The target is an exoribonuclease phosphorolytic domain-containing protein from Boletales.

Target sequence: MAHGSLRPIKISFDSLAGVDGSARFSFGDTCTALASVSGPIAARPASEHPARATVEVHVRPLSSVPGTAEKLLGSAFKGIIESACLLGQHPRTLIQVVVQALSQPSSALVAAKINACSLALVNAGSIPMRGVVCAVVVGLRTDGNKTEFILDPEDETRLDGTFCFALLFGIISGSFQGKIPPSEVVWMNSRTYKGTSISLDTHKFKLATELARTGATEVWLRMRESLGGFPSTADGEEEMEV

Starting minibinder sequence: SDFERRFEHLQQFFKPFLKIFKDLDAEKTMELFKEIFGDSPLFKSDDDDDDEEVEEFFERLEKIAKEYIEENQ

Structure prediction before any mutation:
Amino acid sequence: MAHGSLRPIKISFDSLAGVDGSARFSFGDTCTALASVSGPIAARPASEHPARATVEVHVRPLSSVPGTAEKLLGSAFKGIIESACLLGQHPRTLIQVVVQALSQPSSALVAAKINACSLALVNAGSIPMRGVVCAVVVGLRTDGNKTEFILDPEDETRLDGTFCFALLFGIISGSFQGKIPPSEVVWMNSRTYKGTSISLDTHKFKLATELARTGATEVWLRMRESLGGFPSTADGEEEMEV
Amino acid sequence: SDFERRFEHLQQFFKPFLKIFKDLDAEKTMELFKEIFGDSPLFKSDDDDDDEEVEEFFERLEKIAKEYIEENQ
């Protein structure tokens, strides 16, 4: 059984000094992340790559200093961003991404952080992209032999676990004409709660994946709308992607 | 190399993926992983045909899965 819907999505773009792009992404009122993108800039010799840009991702918690969890997320987000960007056009450069939590930890905050990164990259506009990554959380609850998947769950206390999916949506050439671009999973994470065990078969996991695709498609639509008023060409029809 | 960079990213979630399905054998787990992630751009190269790289990715992942399952039997 699969059900649920996304909390209202809120998106804003900040004009931060010293960065090339930035964005805030929220699921509802209580799950917010901020991302900023700087670069391409000259890479330091120790970290430069002769054939492509180097991506650095720094994840910062709401309070205190970054720990092991933030370093692991930074490494994961680096891989996600590398899957979405055409880095070969910027050899020997550095792209720096900073992701700041603006709310308390939750499974959905990880997805909000990924979505903020995508928005900040588009807002910067300095790096060619093969697509846009959109992320959502699917919750899992088992009641006897019945399995229930819940899109964007707010209350994690009644769940056996959560899955965070990141999907890369291809960029539609020209004007958007009501068609959703194809999407592919580029990252997944799972969390099992204390005292629970997850046992899924192929069919059940595919249901979770398709529920995530449904939610990620809604994220993609909201992101496209938020980019309205910034035309990519001089053709008025392309402004329909507002 | 670009191959090793992409493989490193896959590994970040492959071992956690195995933990979700620890009751499945390695063959069934790999079938599921291929079904969900096999068309992902993670397997694409900028310059070349992806087929040989895709086979190498899955061979390495299958080895990891077999070792993981044996260690947890």

All structures and binding outcomes here are computer predictions, not measurements.

What does L32→E do in the binder's second helix? Computed binding goes down. Leucine lies against the target's T202 and F205. Glutamate keeps T202 and forms a salt bridge with the target's K206, but leaves F205, suggesting that the charge pair cannot replace nonpolar contact with the ring.

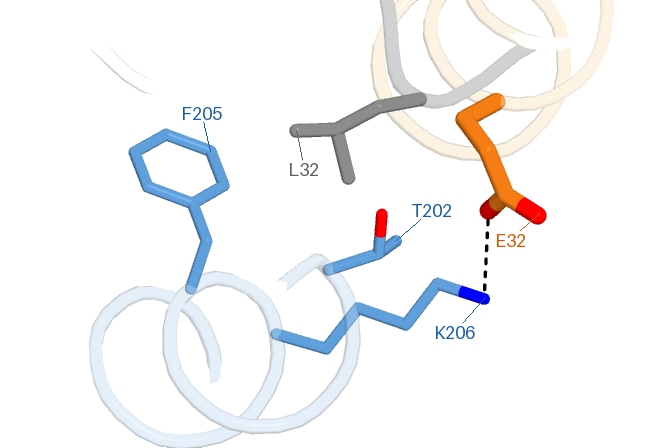
L32→E beside the target's T202, F205 and K206, with the old side chain gray, the new one orange and target residues blue. These views use one predicted model apiece and draw its polar contacts as dashes; the text follows the consensus of the predictions, so the two can differ.

How does F13→Q fare in the first helix? The mutant is less likely to bind, by the model. Phenylalanine rests on the target's strand residues W187 and M188. Glutamine still meets W187 and hydrogen-bonds to the M188 backbone, but probably covers this greasy surface less well. The binder's Q12 also loses its hydrogen bonds.

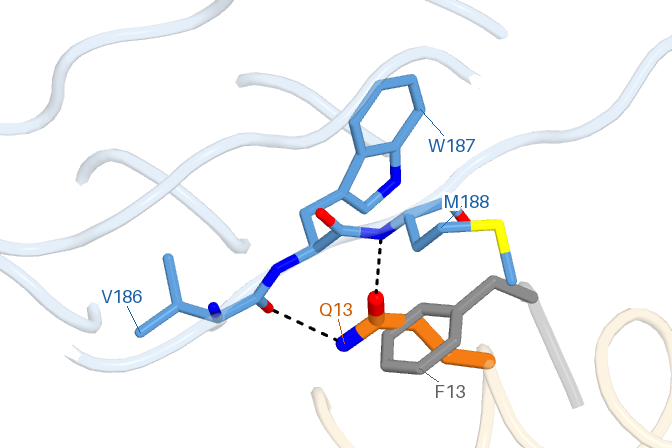
F13→Q with the target's V186, W187 and M188.

What about H9→Q with I36→E, one in each helix? The pair makes a poorer predicted binder. Histidine touches the target's G79, I80 and W187 and hydrogen-bonds to the V186 backbone; glutamine keeps only G79 and bonds to the target's E82 instead. At binder position 36, glutamate stays on the target's F205 but loses K206. Both give up close contact, so either could be responsible.

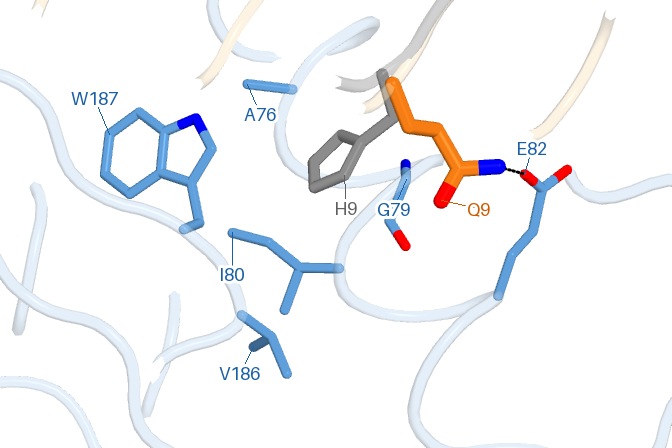
H9→Q with the target's A76, G79, I80, E82, V186 and W187.

What follows from Q12→V in the first helix and E35→Q in the second? Computed binding falls sharply, and the model cannot place the binder reliably. In the parent sequence, Q12 hydrogen-bonds to the target's S75 and A76 backbone, while E35 forms a salt bridge with the target's K206. Valine's side chain cannot hydrogen-bond and glutamine has no charge, but their effects cannot be separated here.

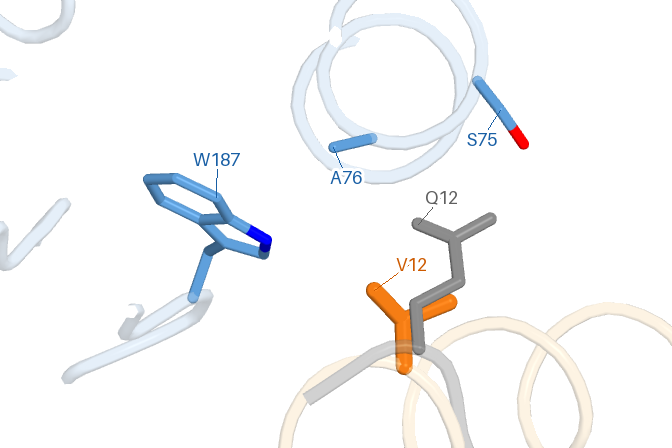
Q12→V with the target's S75, A76 and W187.

How does D39→G play out in the loop after the second helix? Computed binding goes up, and this mutant becomes the parent sequence. Aspartate sits near the target's E184, another negative charge, whereas glycine hardly reaches it. Relief of that repulsion is the likely benefit. The binder's I36 also gains contact with the target's T209.

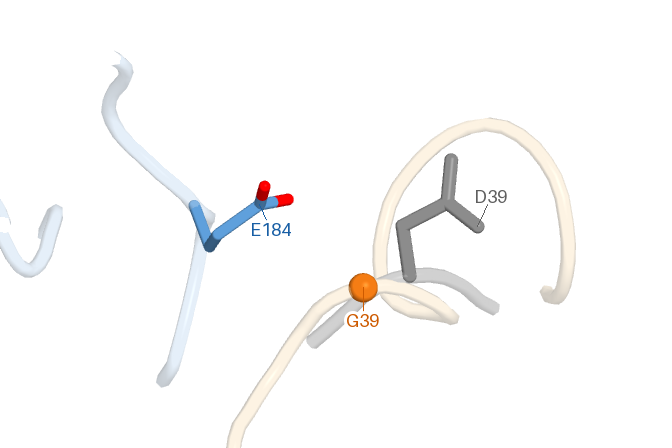
D39→G with the target's E184.

What happens with L32→M and E35→D, both in the second helix? The mutant is a poorer predicted binder, so the parent sequence stays. Methionine keeps leucine's contact with the target's T202 but loses K206, while the shorter aspartate preserves the salt bridge to K206. The binder's F21 and I36 lose contacts too, hinting that even similar side chains can loosen the fit.

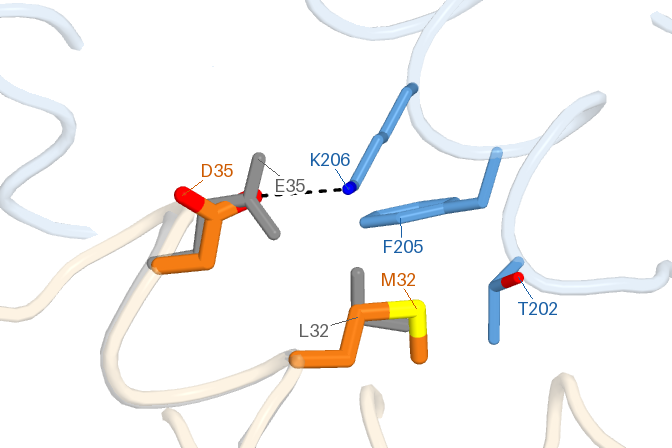
L32→M and E35→D with the target's T202, F205 and K206.

What comes of P16→L with F17→R in the first helix? The mutant is far less likely to bind, by the model, and has no dependable docked position. In the parent sequence, P16 only skims the target, but F17 lies against the target's M188 and F205. Putting a charge on that nonpolar patch is a plausible cause, although leucine may contribute.

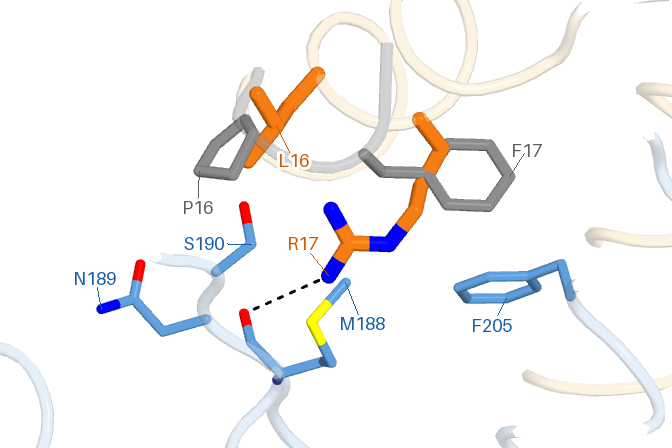
P16→L and F17→R with the target's M188, N189, S190 and F205.

How do the helix mutations Q12→N and E35→R fare together? Computed binding drops steeply, leaving the binder's placement uncertain. Asparagine may be too short for glutamine's hydrogen bond to the target's S75. Arginine replaces the salt-bridge partner of the target's K206 with a like charge. Either could do harm.

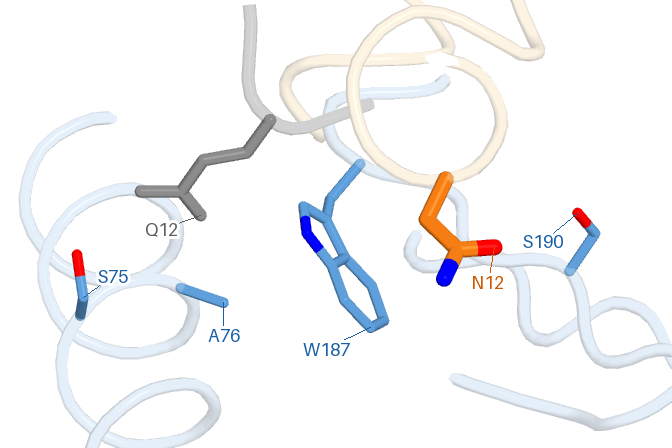
Q12→N, laid onto the parent sequence's pose, with the target's S75, A76, W187 and S190.

What does P16→E do in the first helix? Computed binding goes down. Where proline makes only glancing contact, glutamate meets the target's N189 and hydrogen-bonds to S190. However, the binder's Q12, I36 and F37 lose their links to the target's S75, T209 and M188, respectively. These losses may outweigh the gains.

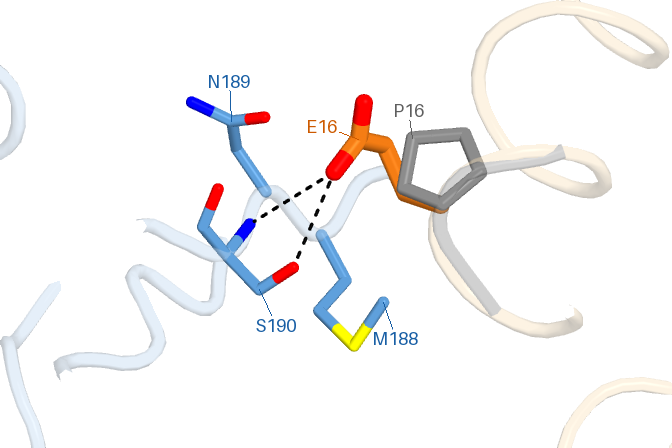
P16→E with the target's M188, N189 and S190.

What about F13→L in the first helix with E35→D in the second? This mutant is a poorer predicted binder. Leucine keeps the target's W187 and M188 but misses V186, which phenylalanine reaches. Aspartate again holds the salt bridge to the target's K206. The result fits a preference for a large ring at position 13, though E35→D could share the cost.

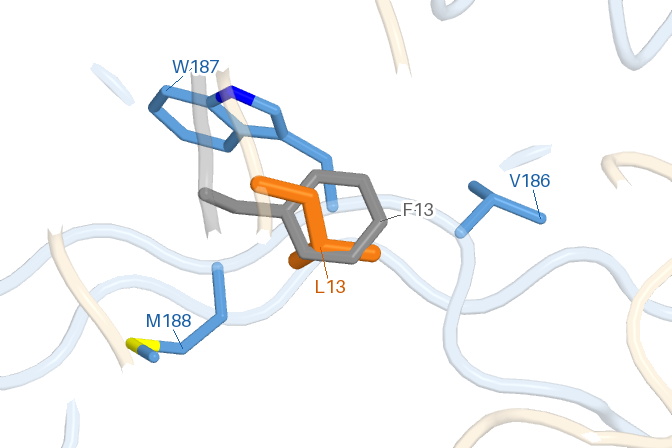
F13→L with the target's V186, W187 and M188.

How does the second helix take L32→Y with I36→K? Computed binding falls a long way, and no trustworthy arrangement of the complex emerges. In the parent sequence, L32 touches the target's T202 and K206, and I36 nestles against its V185, F205 and T209. Tyrosine may crowd its site, while lysine would bring a positive charge onto a largely nonpolar surface.

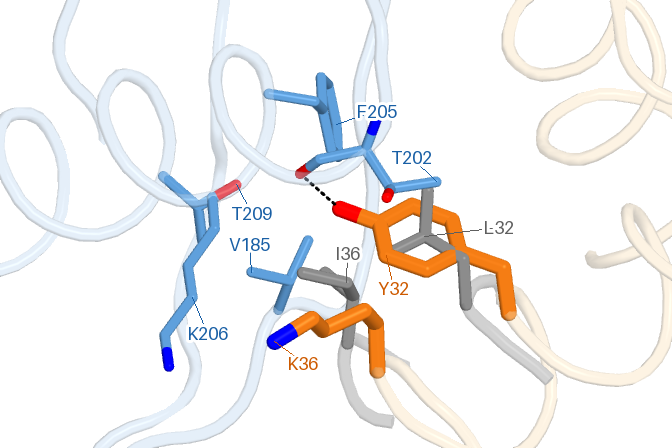
L32→Y and I36→K with the target's V185, T202, F205, K206 and T209.

What does I20→N do at the end of the first helix? The mutant is more likely to bind, by the model, and takes over as the parent sequence. Isoleucine touches the target's F163, M188, L200 and F205. Asparagine keeps F163 and the backbone hydrogen bond with L200, adds contact with the target's I198, and hydrogen-bonds to its S190. A small polar side chain seems to suit this edge of the nonpolar patch because it finds a partner there.

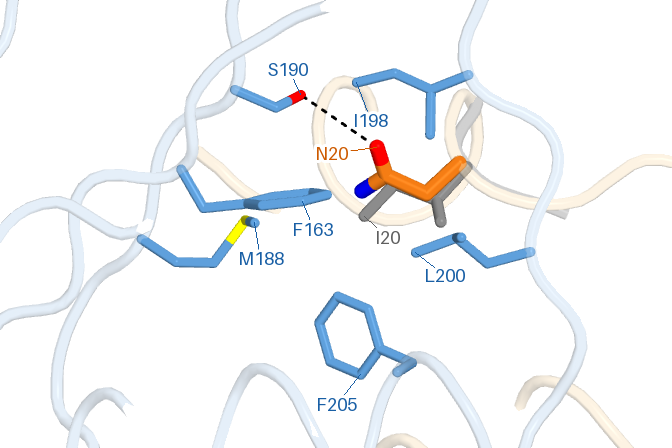
I20→N with the target's F163, M188, S190, I198, L200 and F205.

What follows from N20→L with I36→M, one in each helix? Computed binding goes down. Leucine regains the target's F205 but gives up I198 and the hydrogen bond to S190. Methionine trades the target's V185 for K206. The outcome agrees with a preference for asparagine at position 20, without isolating it.

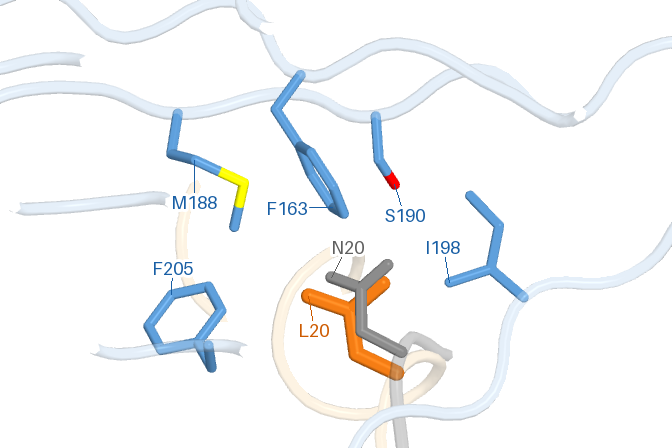
N20→L with the target's F163, M188, S190, I198 and F205.

How do the second-helix neighbors I36→M and F37→S fare? They make a much poorer predicted binder, which the model cannot dock with confidence. In the parent sequence, both residues touch the target's V185, and F37 also covers its M188. Serine is small and polar, so it would leave these groups exposed. The previous mutant tolerates M36 better, which points toward F37→S without proving it.

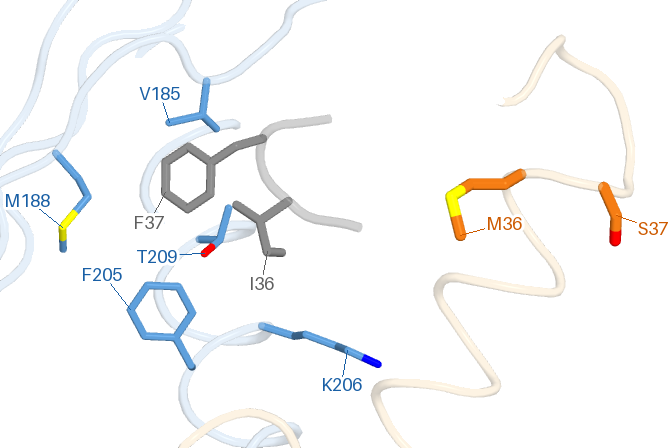
I36→M and F37→S, laid onto the parent sequence's pose, with the target's V185, M188, F205, K206 and T209.

What about R5→K in the first helix and F21→Y in the loop after it? The mutant is much less likely to bind, by the model, and its position on the target is unresolved. R5 forms a salt bridge with the target's E82, despite lying near the target's R52, and F21 sits by the target's F205. Lysine could alter the bridge's geometry, and tyrosine's hydroxyl may not fit, but neither explanation is tested separately.

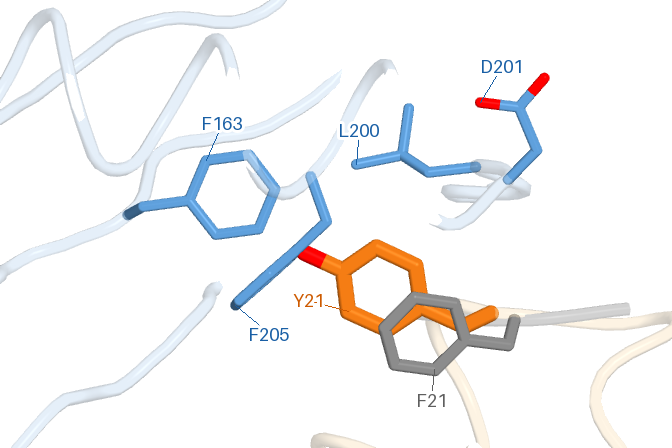
F21→Y, laid onto the parent sequence's pose, with the target's F163, L200, D201 and F205.

What does K22→P do in the loop between the helices? Computed binding drops sharply. Lysine and proline both touch the target's S199, so the contacts do not explain the result. Proline restricts the backbone and lacks an amide hydrogen, which might disturb the loop.

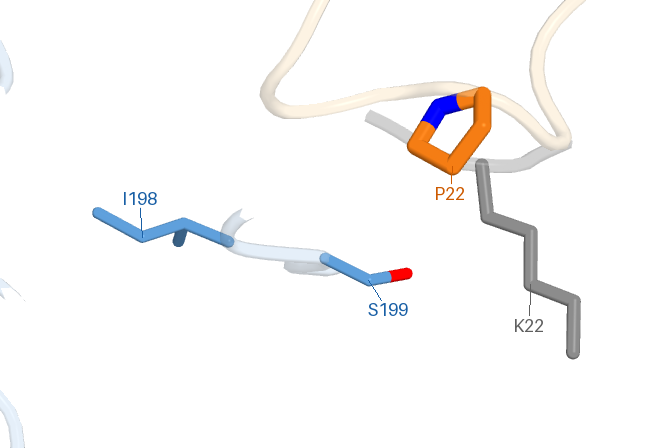
K22→P with the target's I198 and S199.

How does L24→D fare in the same loop? It gives a poorer predicted binder. Leucine leans on the target's T202, whereas aspartate makes no lasting contact. A salt bridge appears between the binder's D46 and the target's R130, but apparently does not make up for the lost nonpolar cover.

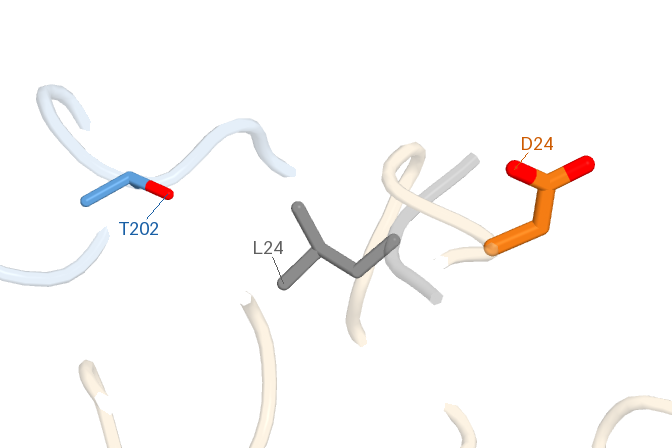
L24→D with the target's T202.

What happens with H9→F and P16→E, both in the first helix? Computed binding goes up, and both mutations are kept. Phenylalanine loses histidine's hydrogen bond to the target's V186 backbone, but retains G79, I80 and W187 and adds A76, a setting that suits a nonpolar ring. E16 only brushes the target, and the backbone hydrogen bond from position 16 to the target's S190 is gone, as are the hydrogen bonds of the binder's Q12. F9 is the likelier source of the gain, since P16→E alone lowers computed binding in an earlier parent sequence, but it is never tested on its own.

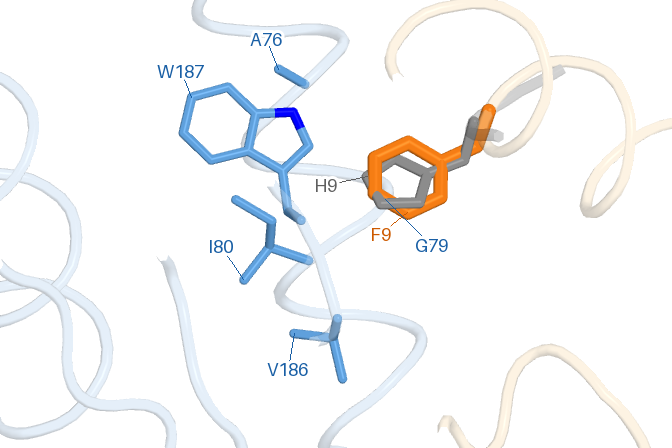
H9→F with the target's A76, G79, I80, V186 and W187.

The best design overall carries H9→F, P16→E, I20→N and D39→G. It is a far better predicted binder than the starting sequence, and its modelled interface is confident.

Final sequence: SDFERRFEFLQQFFKEFLKNFKDLDAEKTMELFKEIFGGSPLFKSDDDDDDEEVEEFFERLEKIAKEYIEENQ

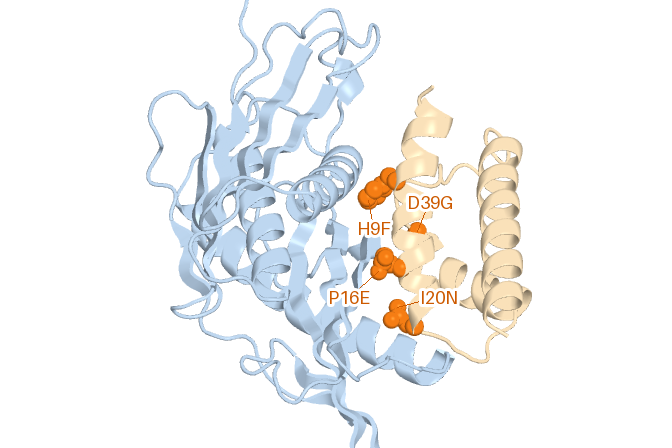
The whole final complex, with the target pale blue, the binder pale orange and side chains that differ from the start as orange spheres.

The predictions favor a binder that covers the target's nonpolar surface with well-fitted side chains. Phenylalanines at binder positions 9, 13, 17, 21 and 37 span the target's I80, V185 to M188, and F205. Aliphatic residues at binder positions 24, 32 and 36 complete the cover around the target's T202 and F205. The evidence is most direct for F13, L24 and L32, each changed alone; the others are changed only in pairs.

Around this core, the predictions favor asparagine at binder position 20, facing the target's S190, and glycine in place of aspartate at position 39, near the target's E184. The binder's R5 and E35 retain salt bridges to the target's E82 and K206. The changes to avoid are proline at position 22 and polar or charged replacements in the nonpolar core, where a new hydrogen bond or salt bridge does not appear to repay the lost contact.